The target was ribosomal RNA small subunit methyltransferase G from Pseudomonadota.

Target sequence: MNKEDLKGHLEKRLKALGLSTTHTQQEALLDFVALLHRWNQAFNLTAVREPDLMIDRHIIDSLSIAPYLAGDDFLDVGTGAGLPGIPLSIVYPQRQFFLLDSNQKRQIFVSQAAKSLLLNNVQCICQTVQTYQAERKFSTILTRAFAPLAEMVQLCAHLLASDGRFFAMMGKTSSELLMLPPGFQVENLIKLKVPGERAERHLAIIKFE

Starting minibinder sequence: MKGWSDLSEEEKEKFKKAYRELKDALEDAQKPDSGFTKEEVKKAMLEFIKFIEDNPDIFNDVVDQFSEGEDLDDFFFNR

A model of the two together, with the target as the first chain:
């Protein structure tokens, strides 16, 4: 697809998602896809190779949780290629995003992408979650469910503000939602509308009692 | 596989120059009233990416040599 086709594709998907965005924000999202596509040729940042699929599986997937976000400071644990953190930071320029990943190559990409997009609300942290001793606690911790949910909650608990929430992006629901560490419970379980995605997607919002 | 230490000083300077041009473009774009455009930043970024694409083993070796907390600025300009 050429650039004009990708712009139309993104616009169509954002409308289907019901998310209001400015032309400047849409340009930034397309610029991020272009950067990801080019860096991916050298760094293998994602298995998704095509820009139009990057829009669906990365950009739109990331933005599907936007209506449910609350608070002003977000930790994206295991951000990888900057997902969901970078797309969310573009759409919410007044909220602060901390993008945590221990992989140096991914963090070089994410840092350079944020700078190139002139994102003033992004901080990149190249550490493991276990070793990260933040000067603050976070109101929202975002994670894509890449490991057993109980393990992720346990590893991240020291970073969560007392009234904070985990936002766990996951596929199909499972019994693991019943096996959270003591004191944690599912506050809400949302079946996400992700235009262009056939597989089930859910958001589990988890709090400490 | 060819690593950073295998490069001549001329070859190393080509890497540093490509990164310096990107860094300069990013810094200029952050200045109010600089006159820099988003397109100039994009051009500098694409040129740096092309250099990486042409030299993936070298760039991977550079990153593998990073000390804790080190970044590209540190590696290219503070070593």
């Amino acid at each position: 697809m050429n650039k004009e086709d990708l712009k139309g594709h993104l616009e169509k998907r954002l409308k289907a998602l019901g998310l209001s965005t400015t032309h400047t924000q849409q340009e930034a999202l397309l610029d991020f896809v272009a950067l990801l596509h080019r860096w991916n040729q050298a760094f293998n940042l994602t298995a998704v190779r095509e820009p139009d699929l990057m829009i669906d599986r990365h950009i739109i997937d990331s933005l599907s949780i936007a209506p449910y976000l609350a608070g002003d400071d977000f930790l994206d644990v295991g951000t990888g290629a900057g997902l969901p953190g970078i797309p969310l930071s573009i759409v919410y320029p007044q909220r602060q995003f901390f993008l945590l990943d221990s992989n140096q190559k991914r963090q070089i990409f994410v840092s350079q992408a944020a700078k190139s997009l002139l994102l003033n609300n992004v901080q990149c942290i190249c550490q493991t979650v276990q070793t990260y001793q933040a000067e603050r606690k976070f109101s929202t911790i975002l994670t894509r469910a890449f490991a057993p949910l109980a393990e992720m909650v346990q590893l991240c608990a020291h970073l969560l503000a007392s009234d904070g929430r985990f936002f766990a992006m996951m596929g199909k629901t499972s019994s693991e939602l019943l096996m959270l560490p003591p004191g944690f419970q599912v506050e809400n379980l949302i079946k996400l509308k992700v235009p262009g995605e056939r597989a089930e997607r859910h958001l589990a919002i988890i709090k400490f009692e | 596989m060819k690593g950073w230490s295998d490069l001549s000083e001329e070859e190393k300077e080509k890497f540093k120059k490509a990164y310096r041009e990107l860094k300069d473009a990013l810094e200029d774009a952050q200045k109010p009233d600089s006159g820099f455009t988003k397109e100039e930043v994009k051009k500098a970024m694409l040129e740096f990416i092309k250099f990486i694409e042409d030299n993936p083993d070298i760039f991977n070796d550079v990153v593998d040599q990073f000390s804790e907390g080190e970044d590209l600025d540190d590696f290219f300009f503070n070593r």

All structures and effects on binding described here were computed rather than measured, so they may not hold in an experiment.

The first variant put isoleucine in place of the binder's Leu26, and it ranked far better than the starting design. Both side chains, in helix 1, lay against the target's Lys115 and Ser116. The differences appeared elsewhere: binder Ala29 came to rest on target Leu118, while binder Lys38 lost its salt bridge to target Asp31 and binder Leu46 drew away from target Arg38. Isoleucine branches closer to the backbone than leucine does, so it may have seated the helix differently against the same partners. Ile26 was carried forward.

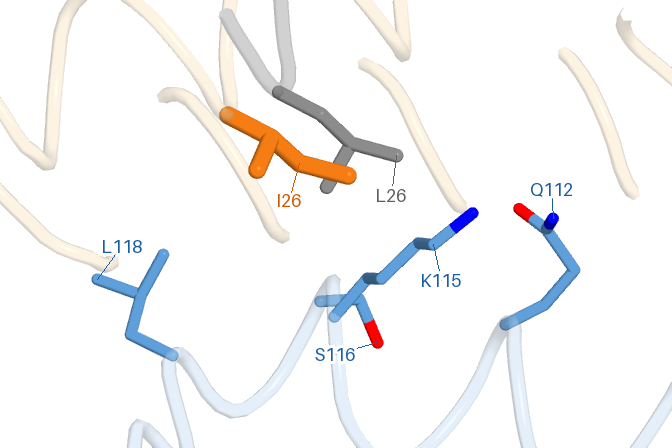
Isoleucine (orange) in place of the binder's Leu26 (gray), with the target's Gln112, Lys115, Ser116 and Leu118 in blue. In every panel, a dashed line is a polar contact in that particular model; a bond that most other predictions lack is treated as absent in the text.

Tyrosine in place of Phe66, in a binder loop, was expected to hurt. Phenylalanine had packed against the target's Gln104 and Ile108, whereas tyrosine kept only Ile108. The added hydroxyl found no hydrogen-bond partner on the target, which suggests that it brought polarity without any return. Phe66 stayed.

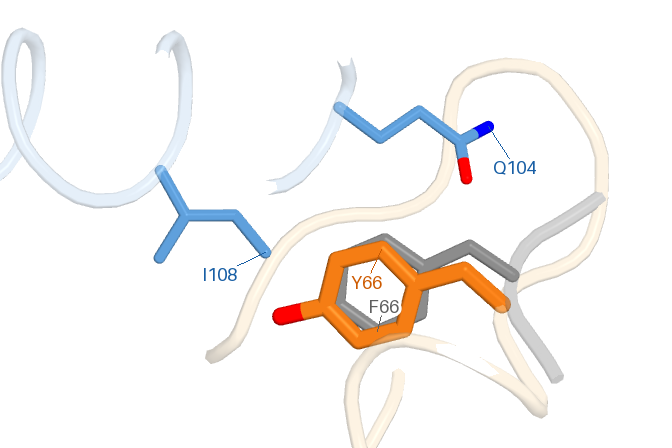
Tyrosine in place of the binder's Phe66, with the target's Gln104 and Ile108.

Glycine in place of Phe48, in the binder's helix 2, was predicted to be severely damaging. The phenylalanine ring had leaned on the target's Trp39, and without it the binder could not be placed reliably on the target. Glycine offers no packing surface and tends to destabilize helices, so both the interface and the fold may have suffered.

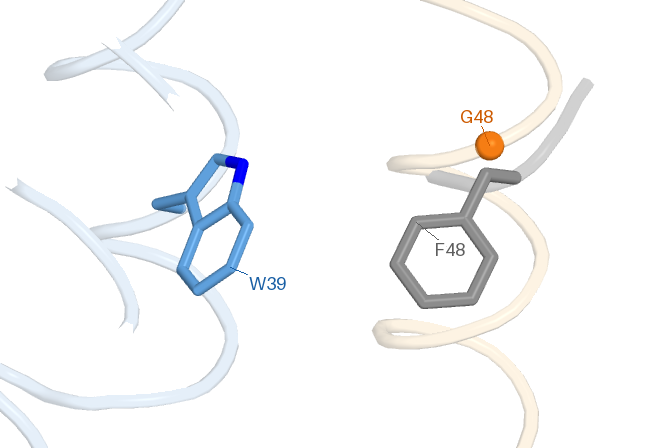
Glycine in place of the binder's Phe48, with the target's Trp39.

A variant with glutamine in place of Tyr19 and isoleucine in place of Leu46 ranked worse than the best design so far. In the binder's helix 1, Tyr19 had only grazed the target's Gln112, and glutamine formed a hydrogen bond to it. In helix 2, isoleucine made as little contact with the target's Arg38 as leucine had. These contacts did not explain the decline, and neither replacement could be blamed alone, but a new hydrogen bond was evidently no guarantee of progress.

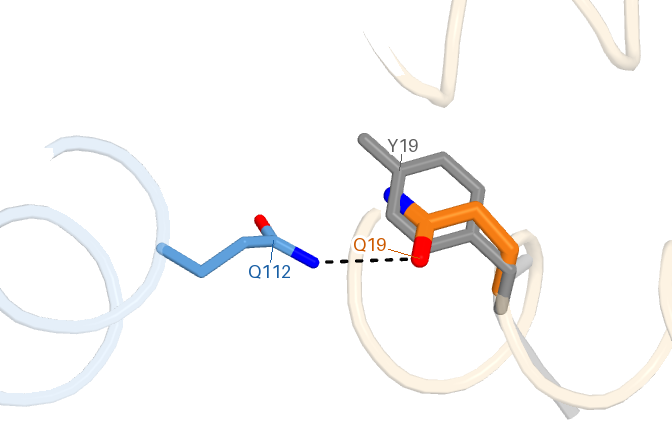
Glutamine in place of the binder's Tyr19, with the target's Gln112.

With aspartate in place of Glu53 and glutamate in place of Asp64, the design was expected to be a weaker binder. Glu53, in the binder's helix 2, had formed a salt bridge with the target's Arg38, but the shorter aspartate only brushed that arginine and the target's Gln41. Asp64, in helix 3, had paired with the target's Lys105, while the longer glutamate held no lasting contact. Both charges were preserved and both bridges were lost, a reminder that an ion pair depends on reach and geometry too.

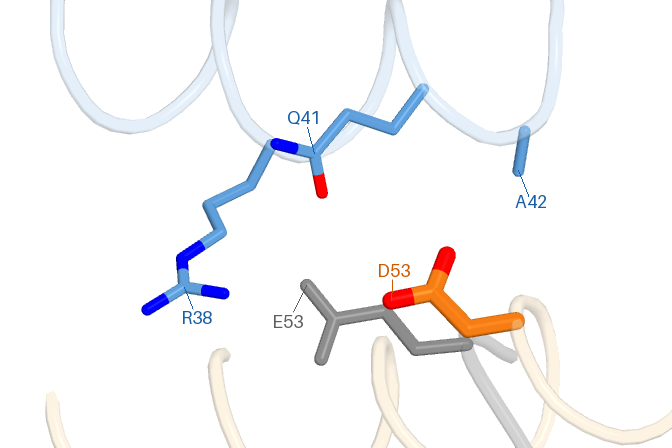
Aspartate in place of the binder's Glu53, with the target's Arg38, Gln41 and Ala42.

Putting glycine in place of the binder's Met45 gave a variant that ranked far worse. Methionine had extended from helix 2 to the target's Leu35 and Gln112, and the glycine variant yielded no trustworthy model of the complex. Removing this long nonpolar side chain probably left a hollow in the middle of the interface and may also have loosened the helix.

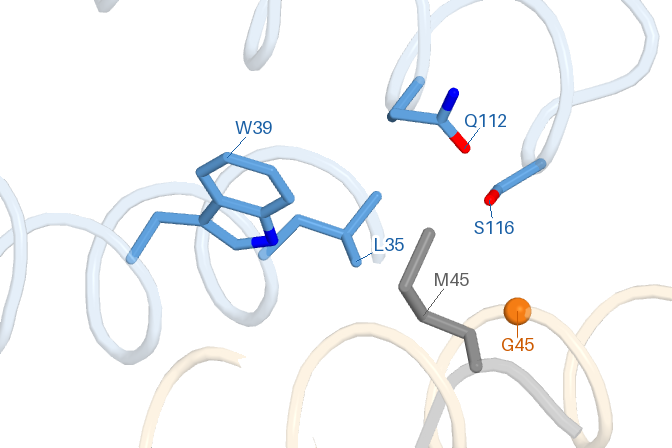
Glycine in place of the binder's Met45, with the target's Leu35, Trp39, Gln112 and Ser116.

Tyrosine in place of Ser67, in a binder loop, was expected to hurt badly. Serine had made only glancing contact with the target's Gln104, yet with tyrosine the binder's position became uncertain. So faint a contact did not account for the size of the effect. One possibility is that the loop needed a small residue to keep its shape.

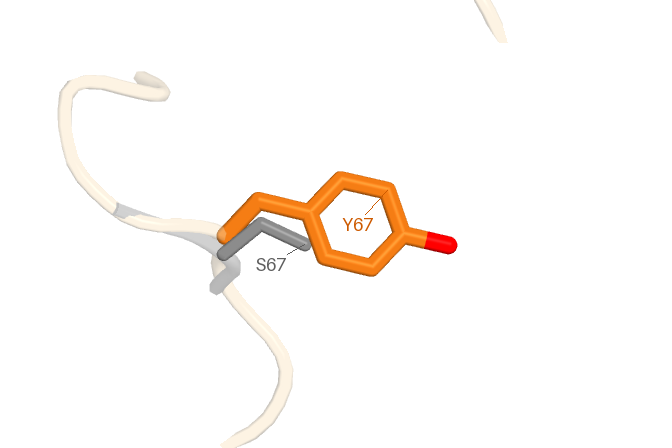
Tyrosine in place of the binder's Ser67, overlaid on the earlier design's pose, with no target residue near enough to be drawn.

Valine in place of Ile52, together with tryptophan in place of Glu53, was predicted to be highly damaging. These neighbours in the binder's helix 2 had done different jobs, with Ile52 packing against the target's Trp39 and Glu53 pairing with the target's Arg38. No dependable binding arrangement emerged for the variant. It had both trimmed a nonpolar side chain and traded a complementary charge for a bulky ring, and either could have been responsible.

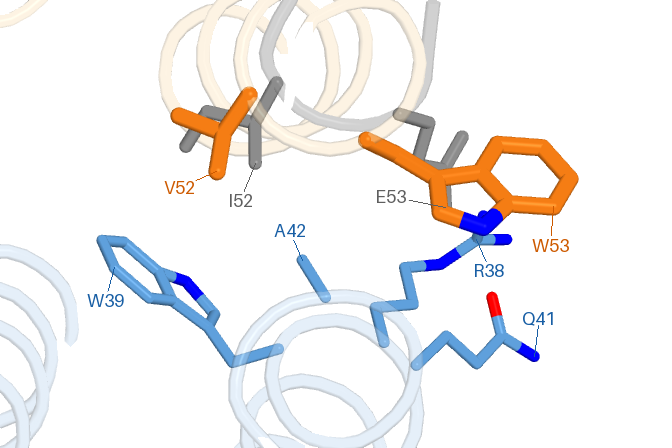
Tryptophan in place of the binder's Glu53 and valine in place of its Ile52, with the target's Arg38, Trp39, Gln41 and Ala42.

Leucine in place of Ile49, in the binder's helix 2, was predicted to be tolerated, ranking about level with the best design so far. Isoleucine had touched the target's Arg38 and Trp39, and leucine shifted to the target's Leu35 and Arg38. Binder Val41 and Pro56 gained contacts with target Leu118 and Ala42, respectively, while binder Met45 and Val63 lost theirs with target Gln112 and Ile108. The gains and losses seemed to cancel, and the replacement was not adopted.

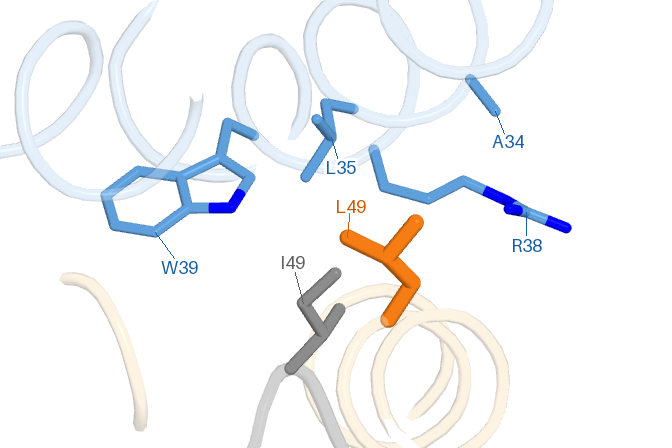
Leucine in place of the binder's Ile49, with the target's Ala34, Leu35, Arg38 and Trp39.

The design ranked worse with leucine in place of the binder's Lys38. Both side chains reached from helix 2 to the target's Leu118, so the contacts offered no clear cause. A nonpolar partner might seem to favor leucine, but lysine also has a nonpolar stem, and its charge may have been useful near the target's acidic Asp31.

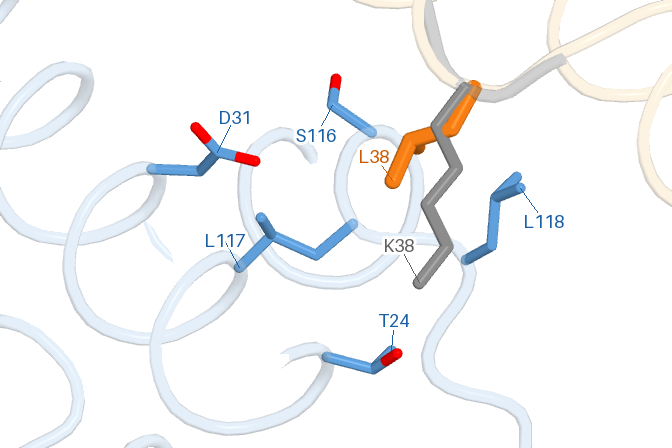
Leucine in place of the binder's Lys38, with the target's Asp31, Ser116, Leu117 and Leu118.

Glutamate in place of Asp64 returned alongside phenylalanine in place of Leu72, and this variant was expected to be a weaker binder. Here the binder's Glu64 kept the salt bridge to the target's Lys105. In helix 4, Leu72 had rested on the target's Ile108 and Gln112, and phenylalanine exchanged the latter for the target's Trp39. Binder Asp71 also gained a salt bridge to target Lys115. The contacts looked reasonable and left the setback unexplained. Neither replacement was kept.

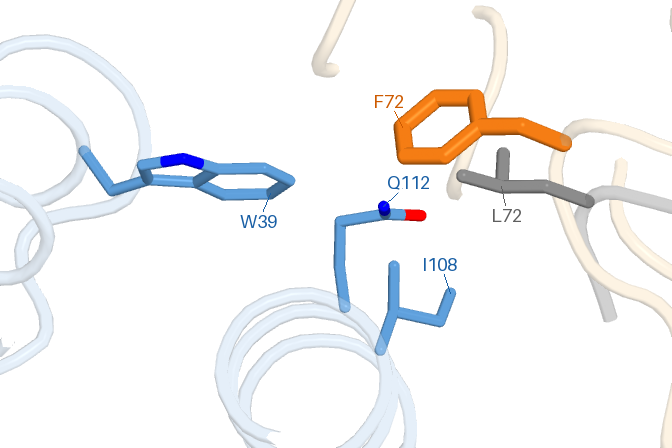
Phenylalanine in place of the binder's Leu72, with the target's Trp39, Ile108 and Gln112.

A variant carrying leucine in place of both Phe48 and Phe59 ranked far worse. Each binder ring had met an aromatic partner, Phe48 in helix 2 against the target's Trp39 and Phe59 in helix 3 against the target's Phe43. With two leucines, the complex could not be modelled with confidence. Nonpolar character alone was apparently insufficient, and at least one position may have needed a broad, flat ring.

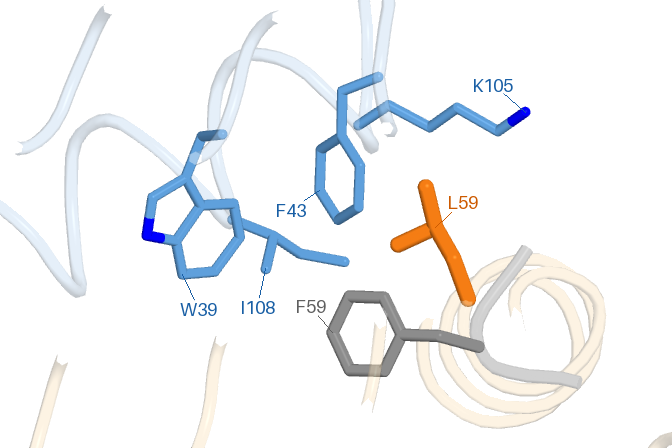
Leucine in place of the binder's Phe59, with the target's Trp39, Phe43, Lys105 and Ile108.

Serine in place of the binder's Tyr19 was predicted to be very damaging. Tyrosine's light touch on the target's Gln112 disappeared, which seemed too small a loss to explain the result. Both variants that removed this ring fared poorly, so it may have helped to support the binder's own helices, although the earlier one included a second replacement.

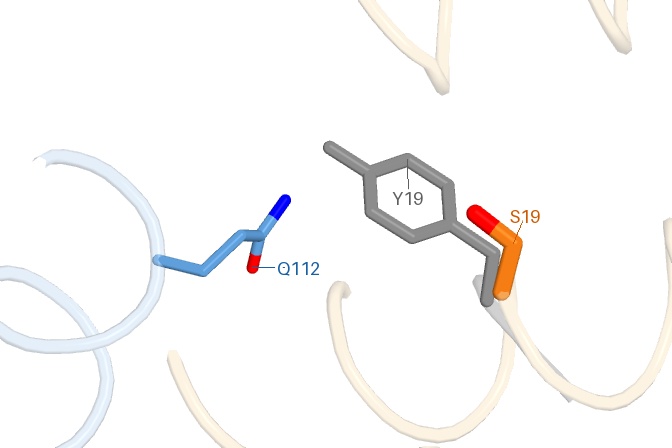
Serine in place of the binder's Tyr19, with the target's Gln112.

With phenylalanine in place of Lys42 and aspartate in place of Leu46, both in helix 2, the design was expected to be a much stronger binder. The binder's Lys42 had formed a salt bridge with the target's Asp31, but it had also sat near the like charge of the target's Lys3. Phenylalanine removed that pairing of positive charges and packed against the target's Asp31 and Leu35. One turn along, aspartate formed a salt bridge with the target's Arg38, which leucine had scarcely reached.

Elsewhere, binder Lys38 regained its bridge to target Asp31 and binder Gln30 met target Leu118, while binder Val63 lost its packing against target Lys105 and Ile108. Better charge matching and added nonpolar contact plausibly both contributed, though their shares could not be separated. Both replacements joined Ile26 in the best design so far.

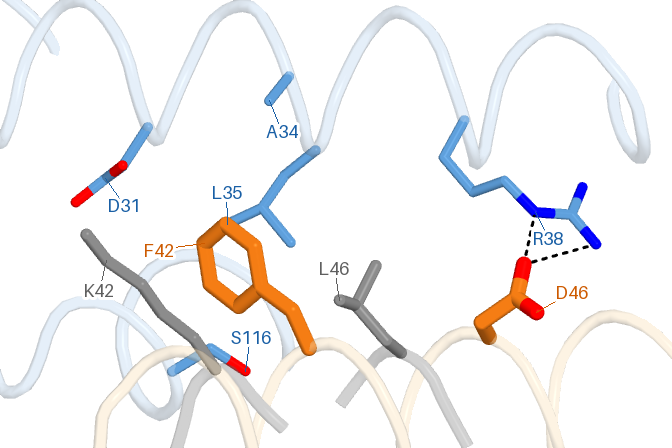
Phenylalanine in place of the binder's Lys42 and aspartate in place of its Leu46, with the target's Asp31, Ala34, Leu35, Arg38 and Ser116.

On that background, valine in place of the binder's Ile49 was predicted to be advantageous. Although one carbon smaller, valine kept the contacts with the target's Arg38 and Trp39. The binder's Phe59 and Val63 both gained packing against the target's Lys105, and binder Gln30 left target Leu118. The smaller side chain may have let helix 3 settle more closely onto the target. Val49 was carried forward.

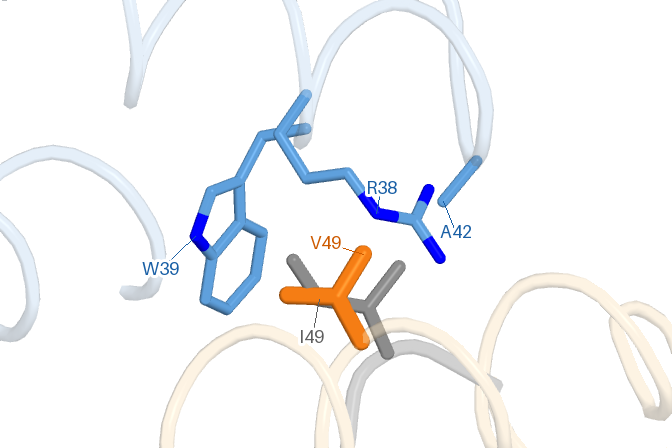
Valine in place of the binder's Ile49, with the target's Arg38, Trp39 and Ala42.

Tyrosine in place of the binder's Phe66 was then tried in the updated design, and it again ranked worse. This time the ring retained both the target's Gln104 and Ile108, so a lost contact could not be the general explanation. The cost of bringing a hydroxyl to this partly nonpolar patch without a partner would fit both results.

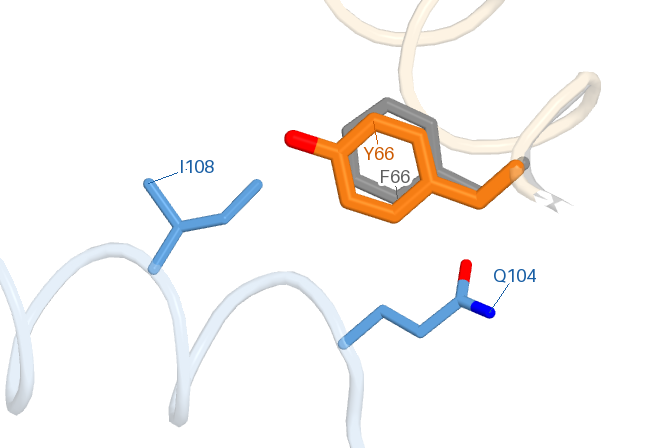
Tyrosine in place of the binder's Phe66, beside the target's Gln104 and Ile108.

Alanine in place of Val63, in the binder's helix 3, was expected to make little difference. Valine had packed against the target's Gln104 and Lys105, whereas alanine only skimmed them and the target's Ile108. Binder Asn60 gained packing against target Lys105, perhaps making up for the loss. Val63 was retained, though its bulk appeared dispensable.

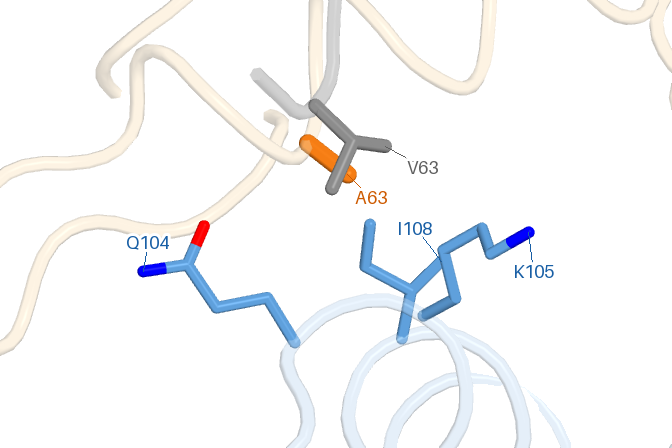
Alanine in place of the binder's Val63, with the target's Gln104, Lys105 and Ile108.

Leucine in place of Val49, combined with isoleucine in place of Val62, was expected to hurt. Binder position 62, in helix 3, had no persistent target contact with either side chain. Leu49 still met the target's Arg38 and Trp39, but the binder's Phe48 and Ile52 both lost their hold on that tryptophan, and binder Met45 lost target Gln112. The larger leucine may have propped helix 2 away from the surface, in keeping with valine's earlier advantage, although an effect of Ile62 could not be excluded. Neither replacement was kept.

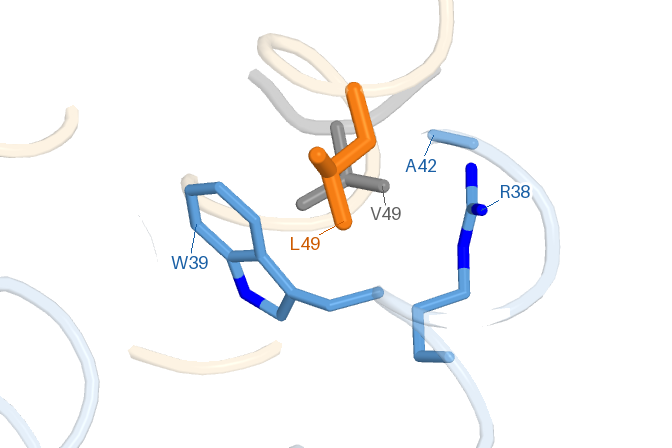
Leucine in place of the binder's Val49, with the target's Arg38, Trp39 and Ala42.

The best design overall carried isoleucine in place of Leu26, phenylalanine in place of Lys42, aspartate in place of Leu46 and valine in place of Ile49. It ranked far better than the starting design, and its interface was predicted with confidence.

Final minibinder sequence: MKGWSDLSEEEKEKFKKAYRELKDAIEDAQKPDSGFTKEEVFKAMDEFVKFIEDNPDIFNDVVDQFSEGEDLDDFFFNR

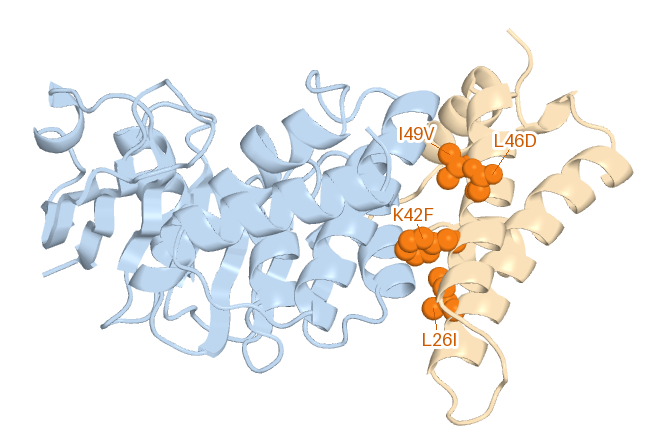
The whole final complex, with the target in pale blue, the binder in pale orange and the side chains that differ from the start as orange spheres.

For this target, the predictions favored a nonpolar binder face covering the target's Leu35, Trp39, Phe43 and Ile108. The binder's helix 2 supplied much of it through Phe42, a long Met45, an aromatic Phe48, a compact Val49 and Ile52, with Phe59, Phe66 and Leu72 extending the surface. In helix 1, the favored residues were isoleucine at position 26, against the target's Lys115 and Ser116, and tyrosine at position 19, which hydrogen-bonded to the target's Gln112 in the final model. Around this core, the predictions favored complementary charges, with binder Lys38 facing target Asp31 and binder Asp46 and Glu53 facing target Arg38.

On the binder, the predictions argued against glycine at position 45 or 48, serine at 19, leucine at 38 and tyrosine at 66 or 67. Paired replacements gave more tentative warnings against shortening Glu53, enlarging Val49 or Leu72, and trading the rings at 48 and 59 for leucines. Close fit and well-placed charge appeared to matter more than simply adding contacts.